User: The target is SoxR, a bacterial redox-sensitive transcriptional activator of the MerR family.

Target sequence: MPAHELTIGQVASRTGLSVSAIRYYEKEGLVFAHRNAGGQRRFPRSALRRLSFVIAAQKFGFTIARIRDVLSELPEDEAPSAKAWHAVALEFRADLDRKIAALEALRDNLEGCIGCGCLSMKNCKIYNRDDEAAREGPGPRVLRGI

Starting minibinder: DDEEFSFAEFARELLEDFRRAARNGRSFSTNDLAQFLAFAIKGLFGPYNDELDEIMAEMIKEFQRQ

In silico complex, binder last:
Amino acid sequence: MPAHELTIGQVASRTGLSVSAIRYYEKEGLVFAHRNAGGQRRFPRSALRRLSFVIAAQKFGFTIARIRDVLSELPEDEAPSAKAWHAVALEFRADLDRKIAALEALRDNLEGCIGCGCLSMKNCKIYNRDDEAAREGPGPRVLRGI
Amino acid sequence: DDEEFSFAEFARELLEDFRRAARNGRSFSTNDLAQFLAFAIKGLFGPYNDELDEIMAEMIKEFQRQ
């Protein structure tokens, strides 16, 4: 089947995204357009697939930079190999596992704080984890990276 | 391969779930979002077809309404 190209207006109409949002995603390297002889943007149909991934991943707290890194491992103009897909899936799963663990830690420590009624930040286990973190490797780990 | 047919059926059911949530005035659940992400990842590797393209566009549109 021949590829179907879309104008930026057609992408916006079909997805409900604003033209400015689509231009932003293109500028950030998340979707790809080529230019015709008149300099007009033409999006391949794969742009809809890439946009779906971008939008979904952002809802799970992935940064634009991380999403770009994931997508950069995939060919823009051809189907990725099974090996390339497997590598991307493993990295993505590792990212998700890390986020899940951080969120579970936050939830569990907040439940302790809520249960005790503690208002002191000096005594809060979430705030004062430096001695445990120092024993296990890298410097202080703060949950703000979620 | 039968995986493409099964993928299209999964996509149609997911879109229906999204539309049901919107009709009921509900936010999309974490499970709905995870299914959307799984659909989006699988779509990166599938060949194009017109039905899947429309489903992808409709799901983005429903997602933007929240």

Reply: All structures and binding effects discussed here are computed predictions, not measurements.

User: The first step mutates the binder with Ala40Leu + Ile41Trp + Asp53Glu. How does it fare against the start?

Reply: These residues sit in helices 2 and 3, with unknown contacts because the start has no reliable placement on SoxR. The variant is predicted to fare worse. It cannot be placed either, leaving no structural explanation, and the start remains the parent.

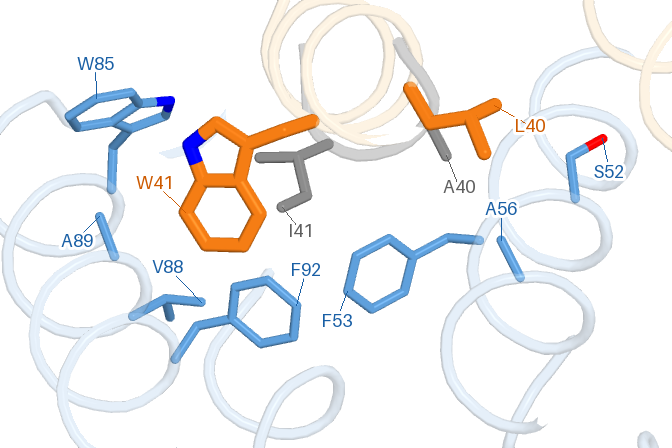
Ala40Leu + Ile41Trp near target Ser52, Phe53 and Trp85, with old side chains gray, new ones orange and target residues blue. In every panel, a dashed line is a polar contact in that particular model; a bond that most other predictions lack is treated as absent in the text.

User: Does Ile41Phe alone improve affinity?

Reply: Ile41, in helix 2, has no assignable partners. Predicted affinity improves, making this the parent. The binder now docks, with Phe41 against target Phe53, Val88, Ala89 and Phe92. Its aromatic ring probably anchors it in this hydrophobic patch.

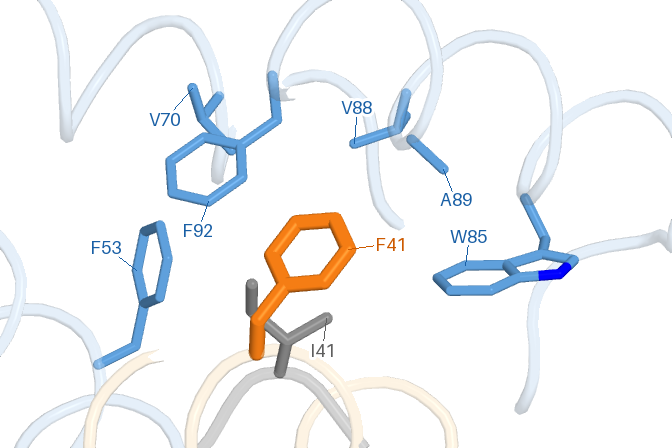
Ile41Phe among target Phe53, Val88, Ala89 and Phe92.

User: Does Gly46Ser + Pro47Ile favor binding or disfavor it?

Reply: Both loop residues hydrogen-bond through their backbones to target Arg49. The pair strongly disfavors predicted binding, and docking becomes uncertain. The loop may change shape, though neither mutation can be singled out.

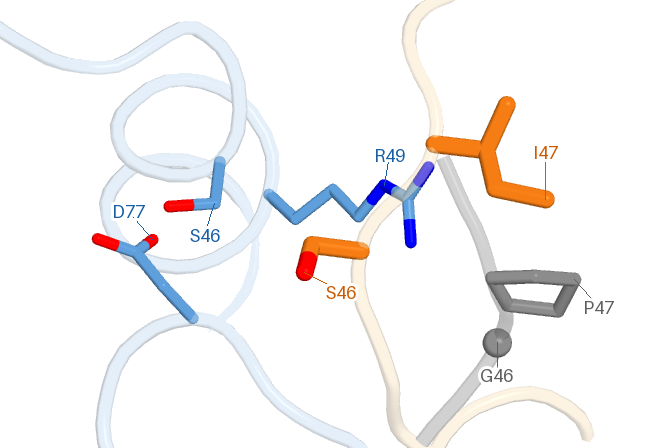
Gly46Ser + Pro47Ile overlaid on the parent's pose, near target Ser46, Arg49 and Asp77.

User: Is Tyr48Glu an improvement?

Reply: Tyr48, in the same loop, rests against target Arg45. The mutation is a predicted improvement and is kept. Glu48 only grazes target Arg49, while binder Met56 gains contact with that arginine and binder Lys61 with target Arg14. Negative charge plausibly suits this arginine-rich surface.

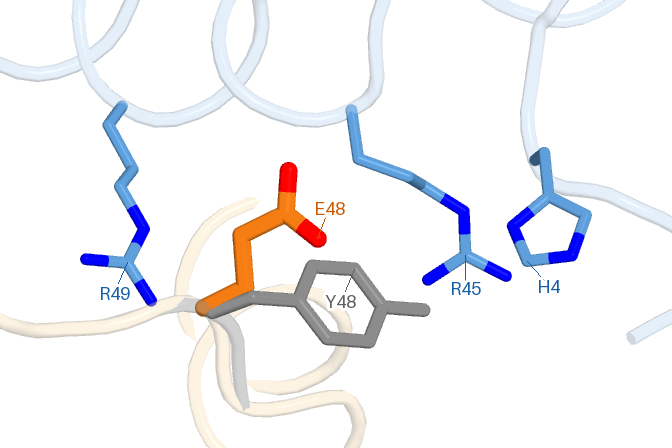
Tyr48Glu beside target His4, Arg45 and Arg49.

User: How does Thr30Ser + Ala40Pro + Pro47Val compare with the parent?

Reply: Thr30 brushes target Phe60, Ala40 sits against target Ser52 and Phe53, and Pro47 bonds to target Arg49. The variant is predicted to fare far worse, with no dependable placement. A proline disrupting helix 2 is a likely but unisolated cause.

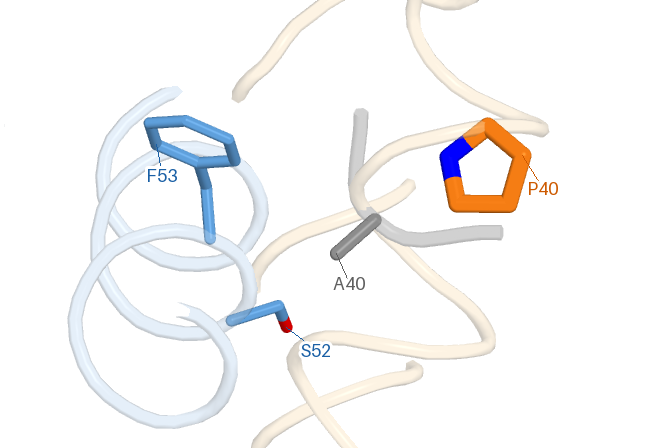
Ala40Pro overlaid on the parent's pose, beside target Ser52 and Phe53.

User: Does Lys61Arg + Phe63Ala raise affinity?

Reply: In helix 3, Lys61 hydrogen-bonds to the target backbone at Ser13 and Thr15 and leans on Arg14 and Thr15. Phe63 touches target Ile55 and Lys59. Predicted affinity rises, and both mutations are kept. Arg61 trades its packing for a hydrogen bond to target Arg14's backbone, and Ala63's backbone bonds to target Lys59. Binder Ala34 gains target Phe60, while binder Phe36 leaves target Ser52. The added hydrogen bonds may help, but the credit cannot be divided.

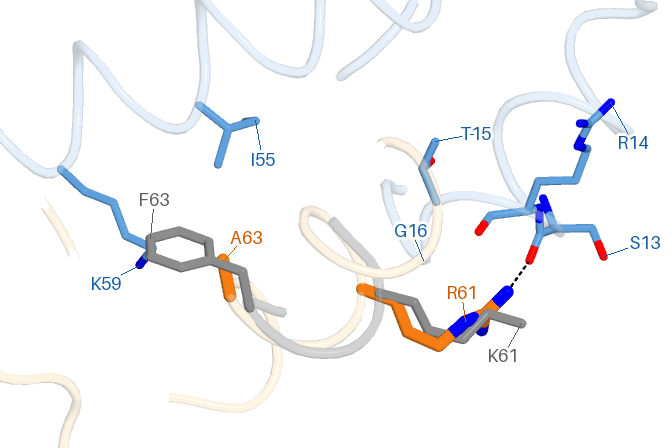
Lys61Arg + Phe63Ala with target Ser13, Arg14, Thr15, Ile55 and Lys59.

User: Does Leu33Val + Met56Leu favor binding?

Reply: Leu33, in helix 2, touches target Lys59 and Phe60; Met56, in helix 3, touches target Arg49 and Ser52. The pair disfavors modelled binding. Both replacements keep the same partners, so the contacts do not explain the loss.

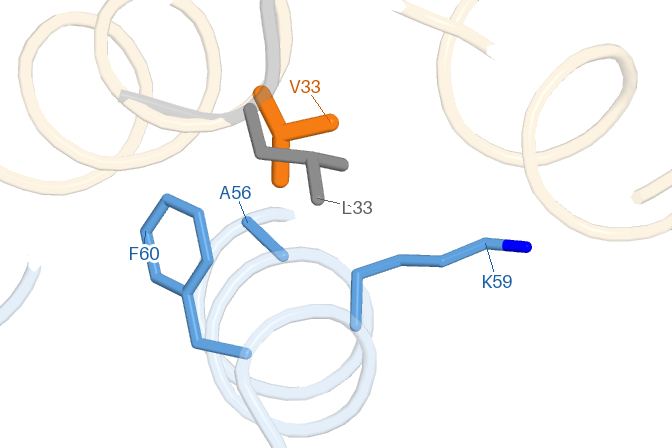
Leu33Val near target Ala56, Lys59 and Phe60, with the parent overlaid on the new pose.

User: Is Phe45Ser an improvement?

Reply: Phe45 ends helix 2, nestled against target Leu74, Pro80, Trp85 and Val88. The prediction is a large regression. Ser45 retains only Trp85, and although binder Phe41 also reaches that tryptophan, binder Arg61 loses its bond to target Ser13. Lost hydrophobic packing probably hurts in this parent.

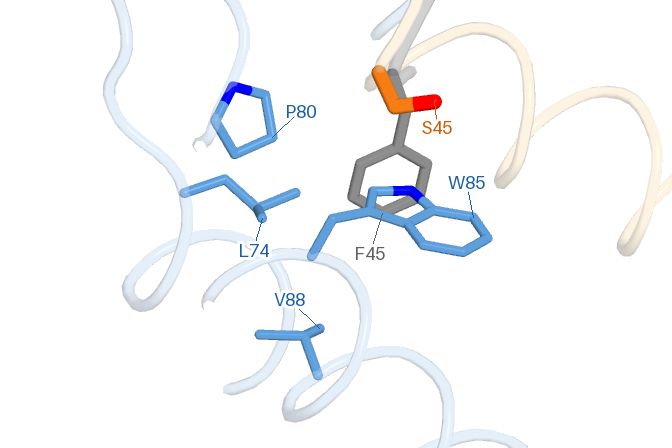
Phe45Ser beside target Leu74, Pro80, Trp85 and Val88.

User: How does Pro47Glu fare?

Reply: Pro47's backbone bonds to target Arg49. The variant is predicted to fare about equally, so the parent stays. Glu47 makes the same bond, suggesting that proline's ring is dispensable here.

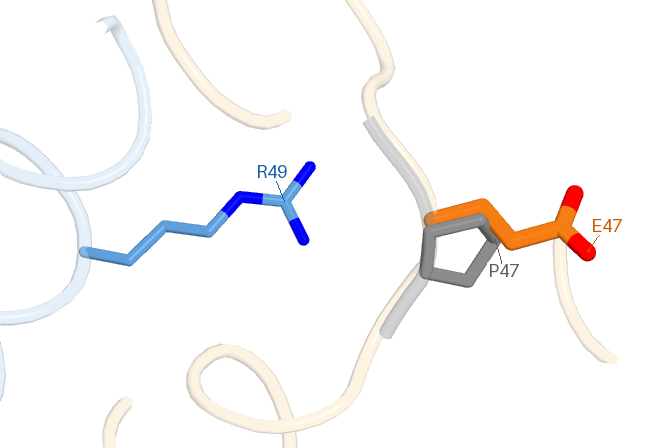
Pro47Glu beside target Arg49.

User: Does Phe45Pro improve affinity?

Reply: Phe45 still covers the hydrophobic patch around target Trp85. Predicted affinity drops sharply, and no reliable docking remains. Proline removes the aromatic ring and may also distort the helix end.

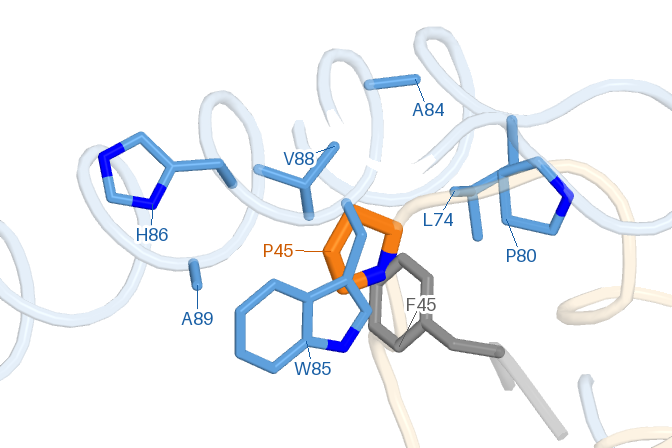
Phe45Pro overlaid on the parent's pose, near target Leu74, Pro80, Trp85 and Val88.

User: Does Pro47Ala + Asp50Thr + Glu58Asp help or hinder binding?

Reply: Pro47 bonds to target Arg49. In helix 3, Asp50 touches target Pro2 and forms a salt bridge with target Arg45, while Glu58 grazes target Arg14. The combination greatly hinders predicted binding and leaves the placement uncertain. Losing Asp50's charge is a plausible cause, though it is not tested alone.

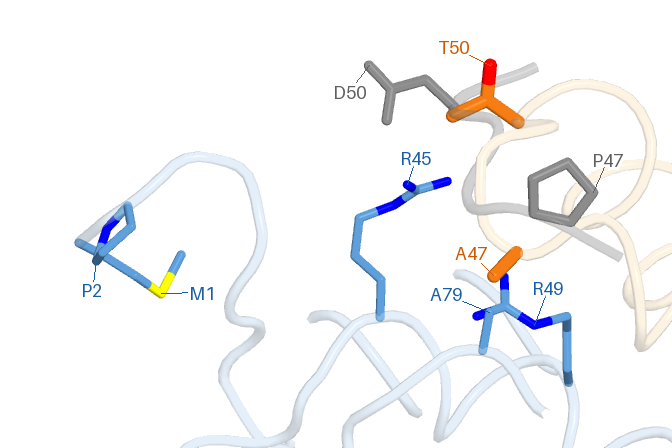
Pro47Ala + Asp50Thr near target Pro2, Arg45 and Arg49.

User: Does Met56Gln + Glu58Trp represent an improvement?

Reply: Met56 lies against target Arg49 and Ser52, and Glu58 just reaches target Arg14. This is a large predicted regression. Gln56 keeps those partners and hydrogen-bonds to Ser52, while Trp58 finds no lasting contact. Binder Phe41, Leu44 and Phe45 lose target Ala89, Leu74 and Val88, respectively. Burying a polar amide may cost more than its bond repays, or the tryptophan may be responsible.

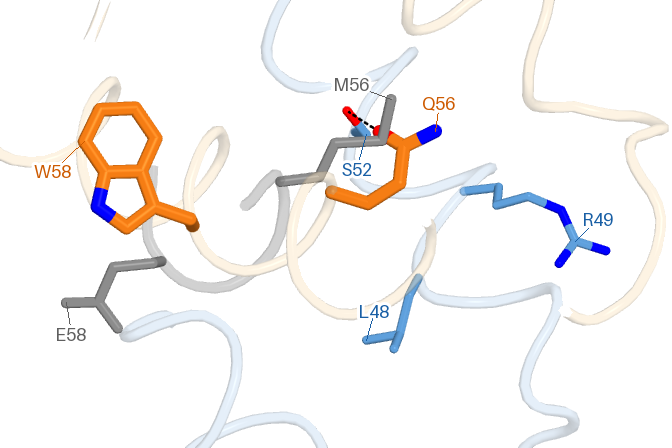
Met56Gln + Glu58Trp with target Leu48, Arg49 and Ser52.

User: How does Ile60Phe compare with the parent?

Reply: Ile60, in helix 3, fits among target Thr15, Leu17, Leu51, Ser52 and Ile55. The variant is predicted to fare far worse. Phe60 keeps these neighbors, but binder Ala57 loses target Arg14, and binder Arg61 loses its bonds to target Ser13 and Thr15. The larger ring probably pushes the helix out of position.

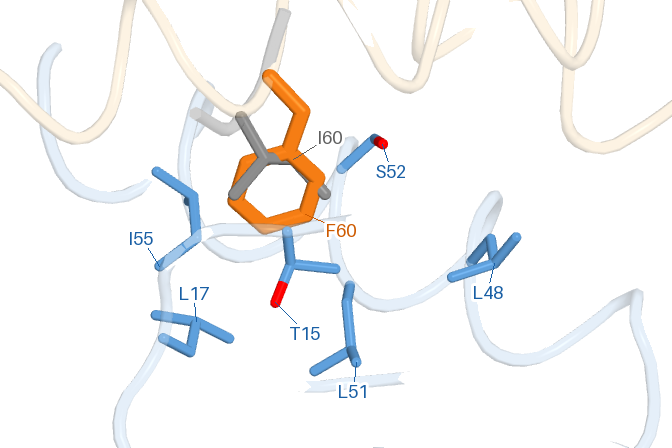
Ile60Phe among target Thr15, Leu17, Leu51, Ser52 and Ile55.

User: Does Phe45Ser + Gly46Met + Gln64Leu improve affinity?

Reply: Phe45 occupies the patch around target Trp85, Gly46 bonds to target Arg49, and Gln64, in helix 3, touches target Leu17. Predicted affinity improves, giving a new parent. Ser45 keeps only Trp85, which binder Phe41 and Leu44 now also touch. Met46 preserves the backbone bond, and Leu64 covers target Gly16 and Leu17. Since Phe45Ser alone is strongly unfavorable, one or both companions apparently compensate, perhaps through leucine's hydrophobic contact or repacking near the loop.

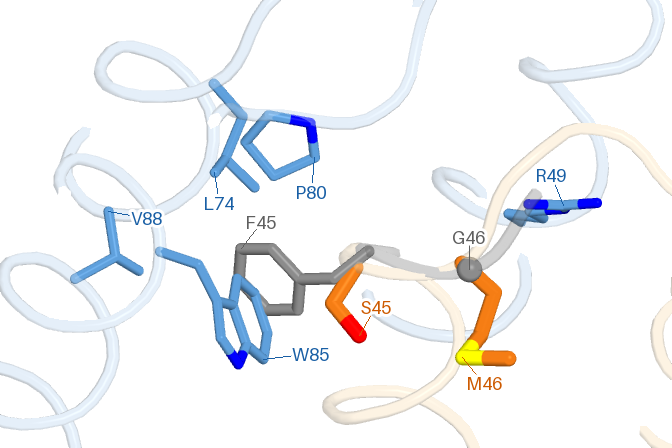
Phe45Ser + Gly46Met near target Arg49, Leu74, Pro80, Trp85 and Val88.

User: Does Phe10Arg + Gly43Ala favor binding or disfavor it?

Reply: Phe10, in helix 1, has no consistent target partner, and Gly43, in helix 2, skims target Arg49. The pair favors predicted binding and is kept. Arg10 stays off the interface, while Ala43's backbone bonds to Arg49. Binder Asp50 and Asp53 gain packing against target Arg45 and Leu48, respectively, and binder Phe36 shifts from target Ile55 to Ser52. Alanine may steady the helix, though Arg10 could contribute indirectly.

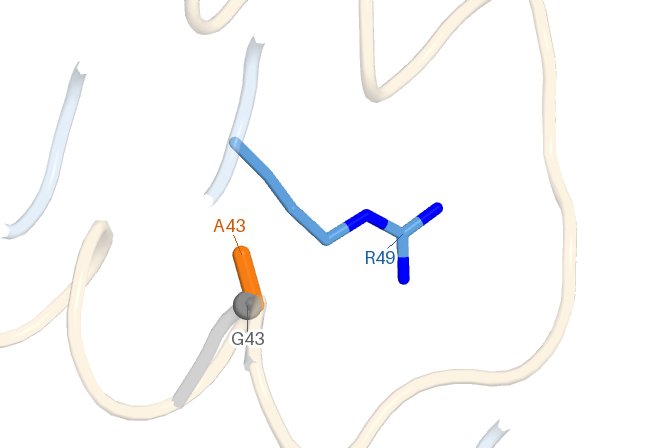
Gly43Ala beside target Arg49.

User: Is Leu37Tyr + Glu58Asp + Ile60Val an improvement?

Reply: Leu37, in helix 2, sits among target Phe53, Ala56, Ala57, Phe60 and Phe92. Glu58 grazes target Arg14, and Ile60 fills the pocket by target Leu17 and Leu51. The prediction is a large regression. Tyr37 adds target Phe62, Asp58 changes little, and Val60 loses both leucines. Binder Leu33 and Ala63 lose packing against target Lys59, as does binder Ala34 against target Phe60. Crowding at one site, underfilling at the other, or both could explain it.

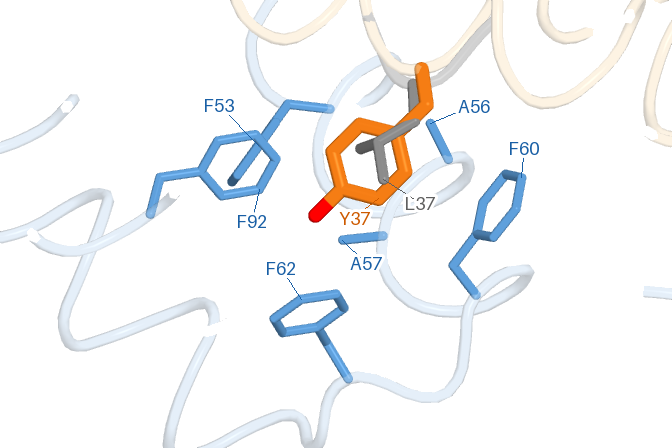
Leu37Tyr among target Phe53, Phe60, Phe62 and Phe92.

User: How does Glu58Lys + Ile60Met fare?

Reply: Glu58 lightly touches target Arg14, and Ile60 occupies the same pocket. The variant is predicted to fare worse. Both replacements keep their partners, and binder Arg61 and Leu64 even gain packing, so the contacts offer no clear cause. Lysine may repel Arg14, or flexible methionine may fit less snugly.

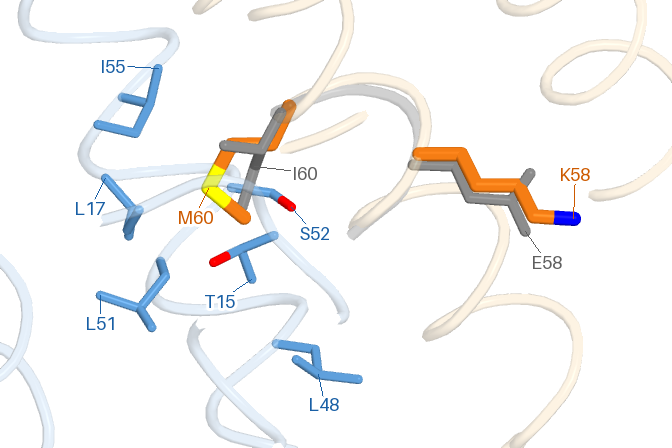
Glu58Lys + Ile60Met with target Thr15, Leu17, Leu51 and Ile55.

User: Which design is best overall?

Reply: It carries Phe10Arg + Ile41Phe + Gly43Ala + Phe45Ser + Gly46Met + Tyr48Glu + Lys61Arg + Phe63Ala + Gln64Leu. It is predicted to bind far better than the start, with a confidently modelled interface.

Final sequence: DDEEFSFAERARELLEDFRRAARNGRSFSTNDLAQFLAFAFKALSMPENDELDEIMAEMIREALRQ

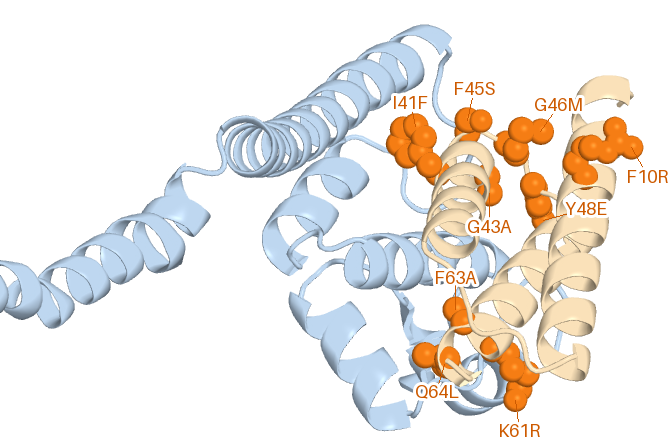
The final complex, with the target pale blue, the binder pale orange and side chains that differ from the start as orange spheres.

User: What does this target want from a binder?

Reply: The predictions favor a hydrophobic face on helix 2, with binder Leu33, Leu37, Ala40, Phe41 and Leu44 covering the surface around target Phe53, Phe60, Trp85 and Phe92. Phenylalanine at 41 has the clearest individual support. On helix 3, they favor isoleucine at 60, flanked in the best design by nonpolar Met56 and Leu64, with Arg61 bonding to the target backbone.

They also favor acidic residues near the target's arginines. Binder Asp50, Asp53 and Glu54 form salt bridges across target Arg14, Arg45 and Arg49, and binder Glu48 helps nearby. The binder backbone at 43, 46 and 47 holds target Arg49, so shape there probably matters more than any particular side chain.

The predictions argue against a bulky ring at binder position 60, proline in helix 2, and removing Phe45 without compensating mutations. Less certainly, because the evidence comes from combined mutations, they discourage shrinking Ile60, enlarging Leu37, making position 56 polar or neutralizing Asp50.